# A minibinder on the surface of methylated-DNA--protein-cysteine methyltransferase

The surface this binder covers has two main parts. One is a helix that presents arginine, methionine, asparagine and lysine side chains. The other is a glycine-rich loop with an accessible backbone. Both belong to the target, the DNA repair protein methylated-DNA--protein-cysteine methyltransferase.

Target sequence: MKNAFCYETMIGKIVIIENGTAITHAYLGEDIPNGVDIIETSLLKQAKNELIEYLDGKRKKFNISLEPNGTEFQQKVWNSLKEIPYGKTYSYKDIAENIGNVKACRAVGMANNKNPIMIFIPCHRVIGSNGKLVGYAGGLDMKEKLLQIEKQNIDKLS

The binder is a 77-residue minibinder that meets this surface with its second and third helices.

Starting sequence: MSVKEIYKDFDKKMNKLKKEVPPEKFFYQALDIIQEFLEELEEEFKKQGMSEDEIDEELNIIFEDALEFAGILLAEM

Here is the predicted structure of the unmutated complex.
């Protein structure tokens, strides 16, 4: 059974969806899919609280369980993203090397940008090979804001 | 067709998408257009006799540029 709730945050409305044991989606907007119950469960409350603490610069790691749906390749990429340290950035090439397929840069970029659980899986920490911010589902201004939050708080305890 | 025509078609599709969908859906759908764009360029580069390695290098650059372009369009919404 999937449950969802829409939360108002400093970055706008975010829908979070869970499957009973883990978060499966987090995305901007207020669209909740058909067939998903609108119920604020304890798991959704935990995810929301951790997200707010992160946005306030008070949380560097998420304790909430995540279960994104995707291909085996997408899962490899998303798992590699979770290993990018707070306040650091990697390139698409770095991620391709980490998953053992140095020729997969474009496929990594596609998988990174199709991340279903924004912020909790830190796709905003992946940048272009020339150091530029390239692409983000929430917009480049939001990507820059998230990186700035992390940069400003990297030396603080969370 | 030519590289120039492939770029014009890509620009047209991206701007049409910008007009047709809300901001929160734009970027995800833009990825599909970007994928098509890269596939068309790959075919044309092969016809022009580029090696596999040259094509891969060029498409990596173009992919990042296309993502940047999508981000600029999203910012305008």
């Amino acid at each position: 059974m999937k449950n969802a709730f829409c939360y108002e945050t400093m970055i706008g409305k975010i829908v979070i969806i869970e499957n009973g044991t883990a978060i499966t989606h987090a995305y901007l907007g207020e669209d909740i899919p058909n067939g998903v119950d609108i119920i604020e469960t304890s798991l959704l409350k935990q995810a929301k609280n951790e997200l707010i603490e992160y946005l306030d610069g008070k949380r560097k790691k998420f304790n909430i369980s995540l279960e994104p749906n995707g291909t085996e390749f997408q899962q490899k990429v998303w798992n590699s993203l979770k290993e990018i340290p707070y306040g650091k950035t990697y390139s698409y090439k770095d991620i391709a090397e980490n998953i053992g397929n140095v020729k997969a840069c474009r496929a990594v970029g596609m998988a990174n940008n199709k991340n279903p659980i924004m912020i909790f899986i830190p796709c905003h920490r992946v940048i272009g090979s020339n150091g530029k911010l390239v692409g983000y589902a929430g917009g480049l201004d939001m990507k820059e804001k998230l990186l700035q939050i992390e940069k400003q708080n990297i030396d603080k305890l969370s | 067709m030519s590289v120039k025509e492939i770029y014009k078609d890509f620009d047209k599709k991206m701007n049409k998408l910008k007009k047709e969908v809300p901001p929160e859906k734009f970027f995800y759908q833009a990825l599909d257009i970007i994928q098509e764009f890269l596939e068309e360029l790959e075919e044309e580069f092969k016809k022009q006799g580029m090696s596999e390695d040259e094509i891969d290098e060029e498409l990596n650059i173009i992919f990042e540029d296309a993502l940047e372009f999508a981000g600029i369009l999203l910012a305008e919404m």

Nothing here has been measured: all structures and effects on binding come from computational prediction. Each variant is made from the best design so far, called the baseline, and compared with it.

## Along the target helix

We begin by changing the binder's asparagine 60 to alanine. Asn60, on helix 3, makes a hydrogen bond to the target's Arg106. The mutation is predicted to compromise affinity, so the starting design remains the baseline. The variant cannot be placed reliably on the target, leaving no new contacts to inspect. A methyl group cannot hydrogen-bond, so the likely cost is the loss of a polar partner for the arginine.

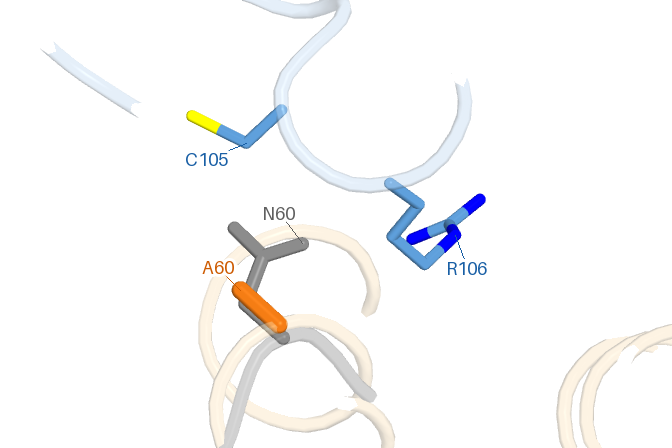
Binder asparagine 60 to alanine, with the old side chain gray, the new one orange, and target residues Cys105 and Arg106 blue. Each close-up shows one of several predicted models, with close polar atoms joined by dashes; the description keeps to bonds found in a majority of the models.

The next variant pairs leucine 31 to isoleucine with asparagine 60 to aspartate. Leu31, on binder helix 2, rests against the target's Met110, Asn113 and Lys114, while Asn60 bonds to target Arg106. Applied together, the edits are predicted to be neutral for binding, and neither is kept. Ile31 retains the same neighbors, and Asp60 forms a salt bridge with the arginine. Elsewhere, binder Tyr28 gains contact with target Lys114, and binder Glu64 loses contact with target Tyr92. Both replacements appear to preserve the original roles.

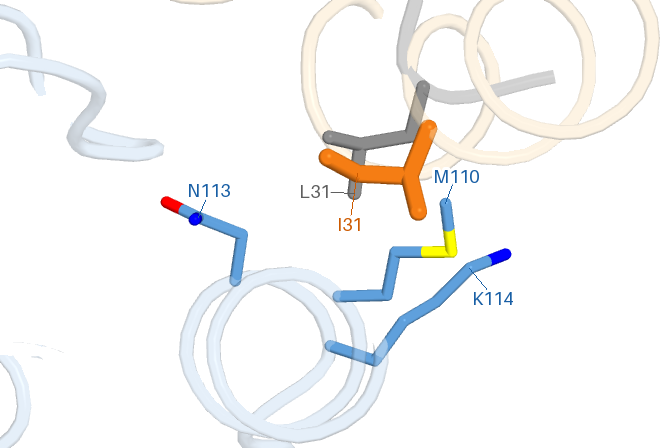
Binder leucine 31 to isoleucine, beside target Met110, Asn113 and Lys114.

## The rim around target Asp31

On binder helix 2, we change glutamate 24 to phenylalanine. Glu24 only grazes the target's Leu28. As a result of this edit, predicted affinity is neither gained nor lost, and the baseline stands. Phe24 lies against target Asp31, whose charged side chain probably offers an aromatic ring little reward.

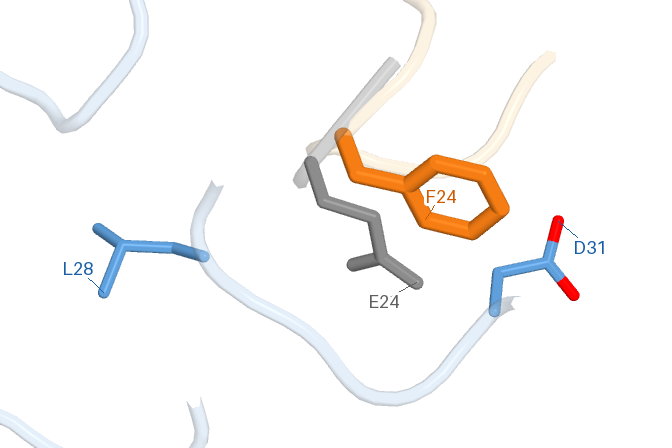
Binder glutamate 24 to phenylalanine, with target Leu28 and Asp31.

One position along, the edit is lysine 25 to arginine. The binder's Lys25 forms a salt bridge with target Asp31. The mutation leaves modelled affinity about the same and is set aside. Arg25 keeps the positive charge but only brushes the aspartate, suggesting that the bridge contributes little.

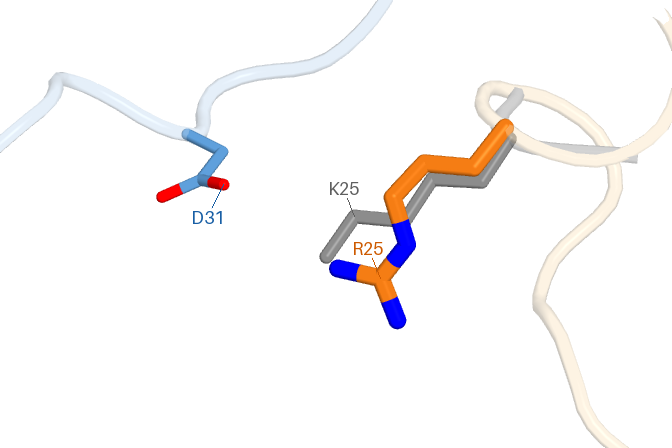
Binder lysine 25 to arginine, near target Asp31.

Changing lysine 25 to threonine removes the binder charge that pairs with target Asp31. This edit is predicted to be neutral for binding, so Lys25 stays. Thr25 makes no lasting target contact, while a salt bridge appears between binder Asp53 and target Lys103. That pair might compensate, but both variants at position 25 fit a simpler reading: salt bridges at a rim compete with water and are often worth little.

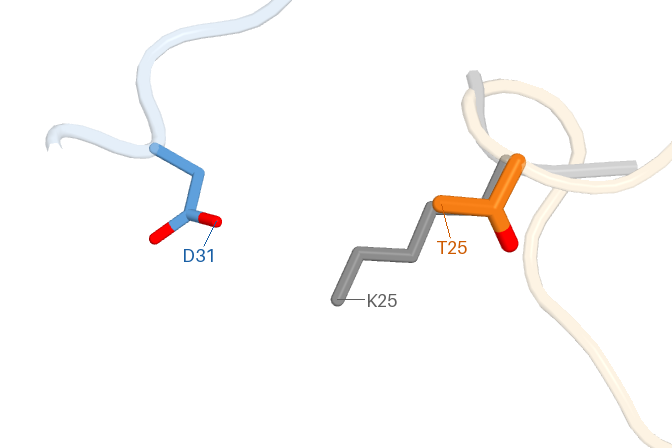
Binder lysine 25 to threonine, near target Asp31.

## The target's glycine-rich loop

Near the end of binder helix 3, we change leucine 74 to glutamine. Leu74 sits against the target's Gly139. As a result of the edit, predicted affinity is gained, and this variant becomes the baseline. Gln74 makes a hydrogen bond to the backbone of target Ala137. A loop with such small side chains leaves its peptide groups exposed, which probably suits an amide better than a hydrocarbon.

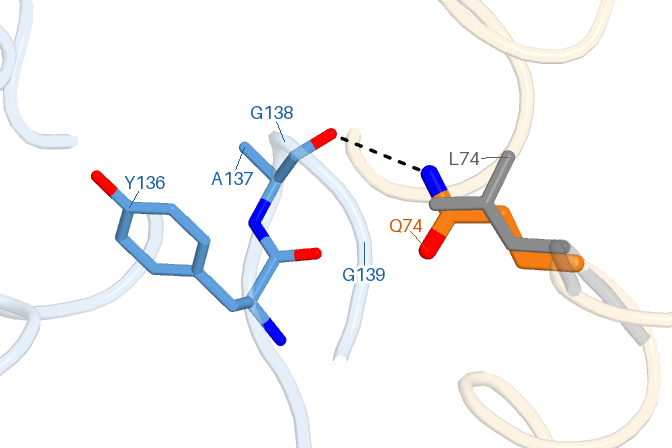
Binder leucine 74 to glutamine, with target Tyr136, Ala137, Gly138 and Gly139.

On binder helix 2, the edit is phenylalanine 27 to methionine. Phe27 nestles among the target's Asn113, Gly135, Tyr136 and Ala137. The mutation severely compromises predicted affinity and is discarded. No dependable bound arrangement emerges. A flat, rigid ring may fill this space between the target's helix and loop in a way that a flexible chain cannot.

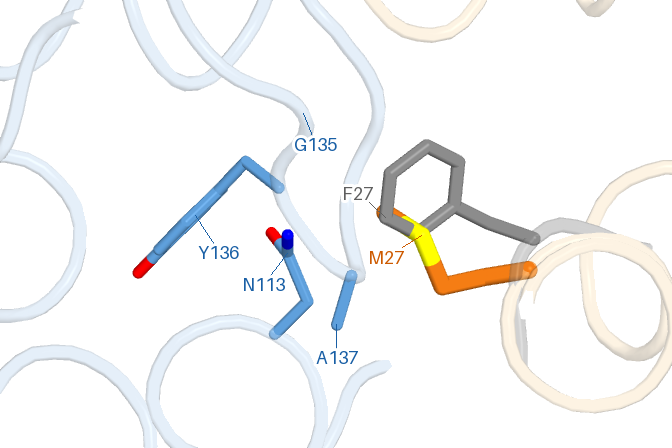
Binder phenylalanine 27 to methionine, among target Asn113, Gly135, Tyr136 and Ala137.

Two edits on binder helix 3 come together: glutamate 64 to serine and glutamate 68 to aspartate. Glu64 touches target Tyr92 and Gly128 and hydrogen-bonds to both the backbone and side chain of target Ser129. Glu68 forms a salt bridge with target Lys132 and meets target Val134 through packing and a hydrogen bond between backbones. The pair is predicted to be highly detrimental to binding and is dropped. The binder's placement becomes uncertain. Both shorter side chains may fail to reach their partners, but this variant cannot apportion the blame.

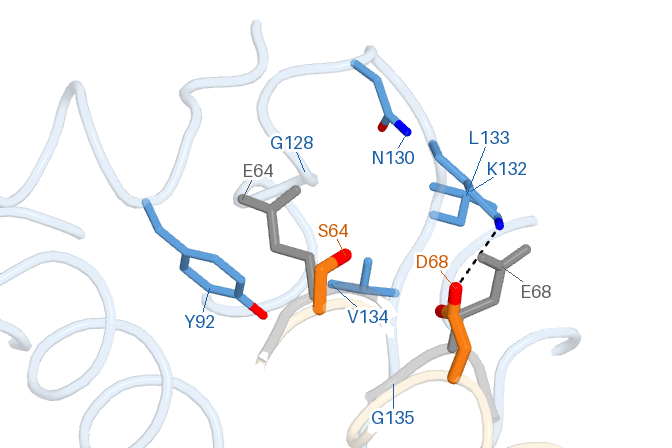
Binder glutamate 64 to serine and glutamate 68 to aspartate, with target residues including Tyr92, Gly128, Lys132 and Val134.

Now the sole edit is glutamate 64 to leucine, replacing the binder carboxylate that bonds to target Ser129. As a result, much predicted affinity is lost, and Glu64 stays. The complex is too uncertain to describe. Leucine's side chain cannot accept hydrogen bonds, which suggests that this site needs polar recognition as well as bulk.

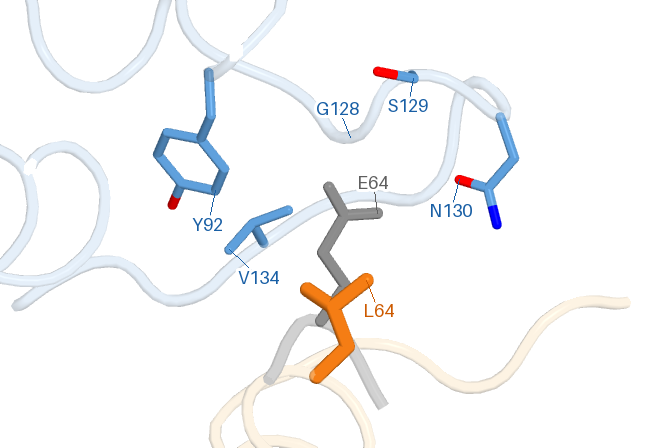
Binder glutamate 64 to leucine, with target residues including Tyr92, Gly128 and Ser129.

## Around target Arg106 and Met110

On binder helix 3, we change leucine 59 to tryptophan. Leu59 leans on the target's Arg106. The mutation sharply reduces computed affinity, and the baseline is unchanged. With no trustworthy model of the complex, the cause is a guess: the large indole may crowd the arginine or disturb the packing of the binder's own helices.

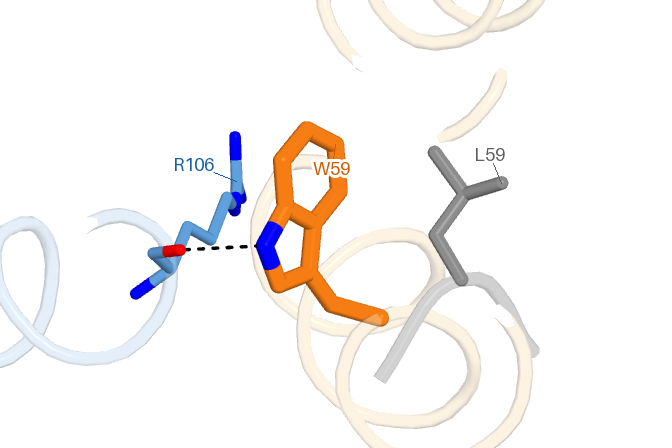
Binder leucine 59 to tryptophan, beside target Arg106.

Another variant combines leucine 31 to glutamate with glutamine 74 to glutamate. Binder Leu31 contacts target Met110, Asn113 and Lys114, and binder Gln74 bonds to the backbone of target Ala137. These edits are predicted to be very harmful to binding, and neither is kept. The binder finds no well-defined position. Burying a charge against methionine could be costly, as could losing glutamine's hydrogen-bond donor, but the effects cannot be separated.

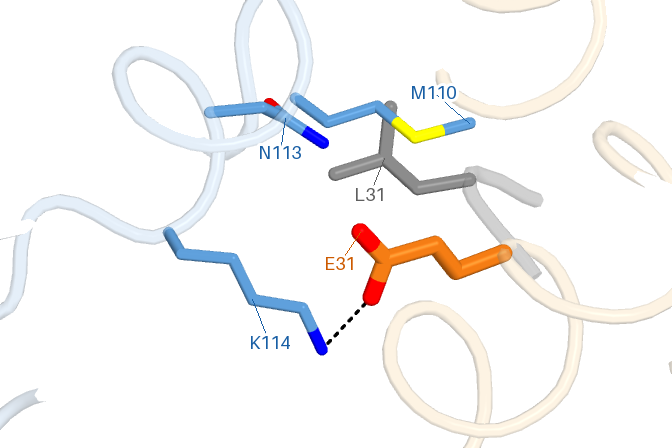
Binder leucine 31 to glutamate, beside target Met110, Asn113 and Lys114.

## The target loop from Val134 to Leu140

Next comes glycine 71 to serine, on binder helix 3. Gly71 makes only glancing contact with the target's Val134 and Leu140. With this edit, predicted affinity is gained, and Ser71 joins Gln74 in the baseline. The serine hydrogen-bonds to the backbone of target Val134 and rests against target Leu140. It probably fills a small gap, and replacing glycine may also steady the helix.

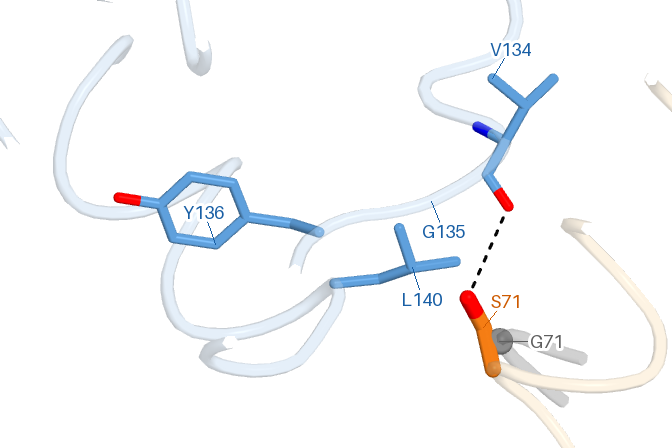
Binder glycine 71 to serine, with target Val134, Gly135, Tyr136 and Leu140.

We now pair phenylalanine 27 to histidine with glutamate 68 to leucine. Binder Phe27 lies between target Asn113 and the loop, while binder Glu68 engages target Lys132 and the backbone of target Val134. The double mutation boosts predicted affinity, and both edits enter the baseline. His27 keeps most of the ring's packing and adds hydrogen bonds to the backbones of target Asn113 and Tyr136. Leu68 gives up the salt bridge but retains the backbone bond. Unlike methionine, histidine offers a flat ring with polar nitrogens, an appealing explanation, although neither edit is tested alone.

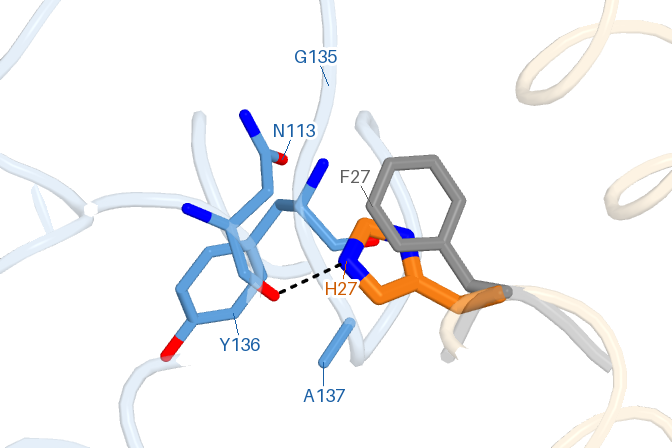
Binder phenylalanine 27 to histidine, among target Asn113, Gly135, Tyr136 and Ala137.

The neighboring edit on binder helix 2 is tyrosine 28 to glutamate. Tyr28 covers the target's Ala137. Applied to this binder, the edit is predicted to be detrimental to binding, so Tyr28 stays. Glu28 has no persistent target contact. Binder Lys25 also loses its salt bridge, though binder His27 gains a hydrogen bond to target Asn113. The likely cost is the loss of aromatic cover over the alanine.

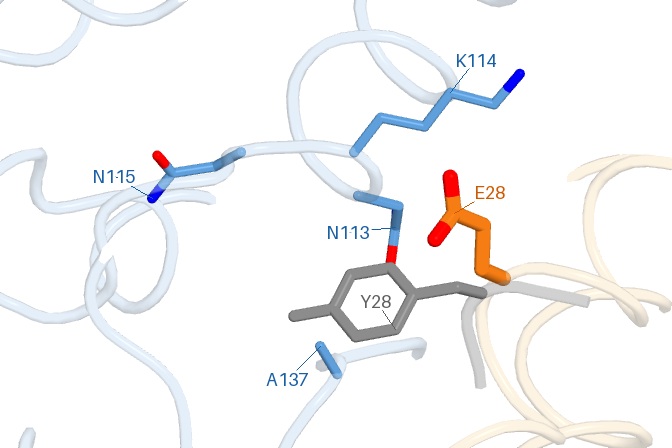
Binder tyrosine 28 to glutamate, with target Asn113, Lys114, Asn115 and Ala137.

## Target Tyr92 and the neighboring helix

Returning to binder helix 3, we change glutamate 64 to histidine. Glu64 lies against target Tyr92, Gly128 and Ser129, hydrogen-bonding to the serine. As a result of the edit, a great deal of predicted affinity is lost, and the baseline holds. His64 touches only target Tyr92. The binder's Phe63 and Leu67 lose contact with that tyrosine, and its Leu68 loses the backbone bond to target Val134. Glutamate thus seems to anchor this whole stretch of helix.

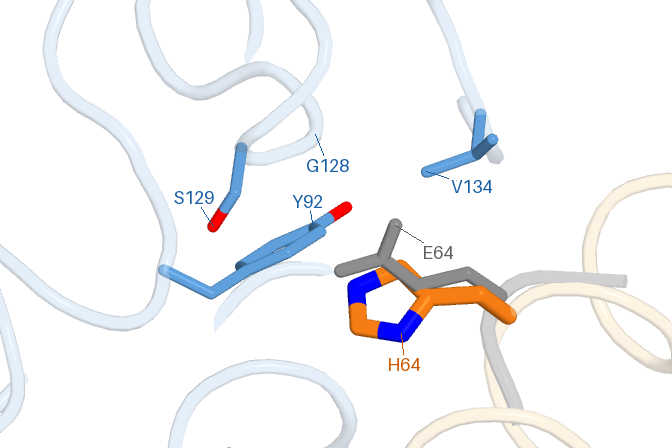
Binder glutamate 64 to histidine, with target Tyr92, Gly128, Ser129 and Val134.

On binder helix 2, the edit is isoleucine 34 to methionine. In the current baseline, Ile34 only skims the target's Met110. The mutation spares predicted affinity but is not carried forward. Met34 makes no consistent target contact, so this position probably adds little to the interface.

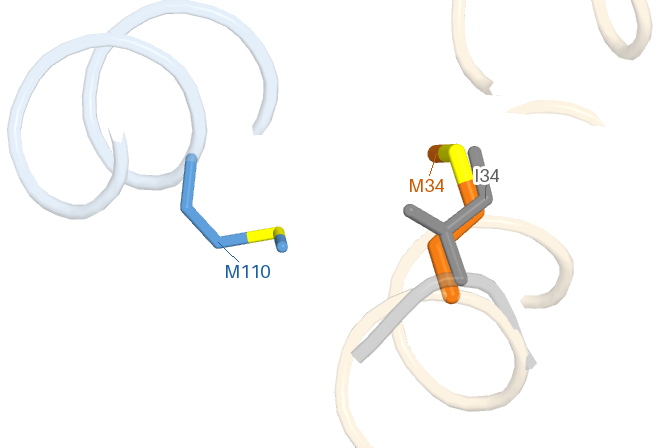
Binder isoleucine 34 to methionine, near target Met110.

Changing asparagine 60 to tryptophan replaces the binder amide that bonds to target Arg106. The edit is predicted to be detrimental to binding, and Asn60 stays. Trp60 presses against target Tyr92, Cys105 and Arg106, but the hydrogen bond is gone. Binder Asp56 also loses its backbone hydrogen bond to the arginine, and binder Phe63 and Glu64 lose contact with the tyrosine. As with alanine, the arginine is deprived of a polar partner, and added bulk apparently cannot compensate.

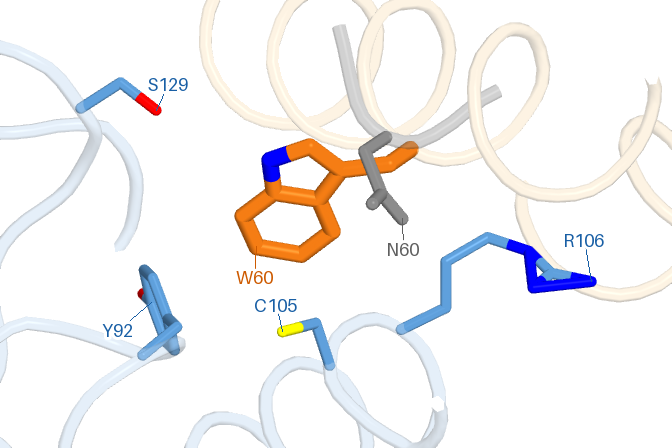
Binder asparagine 60 to tryptophan, with target Tyr92, Cys105, Arg106 and Ser129.

## The interface as a whole

The best design carries leucine 74 to glutamine, glycine 71 to serine, phenylalanine 27 to histidine and glutamate 68 to leucine. It is predicted to bind far better than the starting design, and its interface is modelled with confidence.

Final sequence: MSVKEIYKDFDKKMNKLKKEVPPEKFHYQALDIIQEFLEELEEEFKKQGMSEDEIDEELNIIFEDALLFASILQAEM

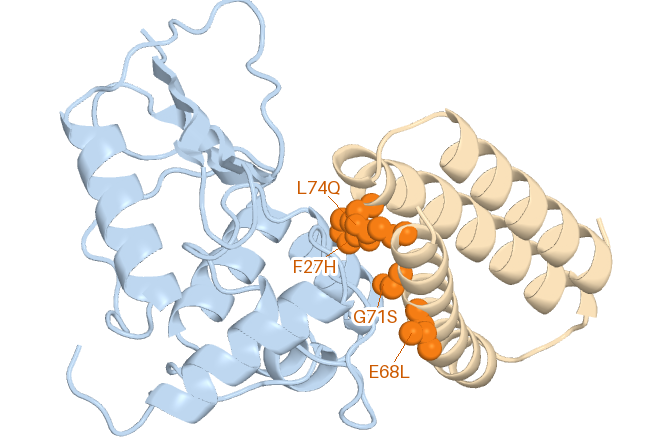
The final complex, with the target pale blue, the binder pale orange and the side chains that differ from the start as orange spheres.

The predictions favor a binder that hydrogen-bonds to the backbone of the target's loop. On the binder, that means glutamate at 64, a small hydroxyl at 71 and an amide at 74. Position 27 appears to need a ring, with histidine favored when accompanied by leucine at 68.

Around target Arg106, the preferred binder residues are leucine at 59 and a compact hydrogen-bond acceptor at 60, supported by Asp56. Nonpolar cover comes from the binder's Tyr28, a branched hydrocarbon at 31, and Phe63 and Leu67, though these last two and Asp56 are never varied. Binder positions 24, 25 and 34 tolerate the replacements tried.

The predictions argue against tryptophan beside the target's arginine, replacing the binder's rings at 27 or 28 with flexible chains, introducing acids at 31 and 74 together, and giving up the binder's glutamate at 64.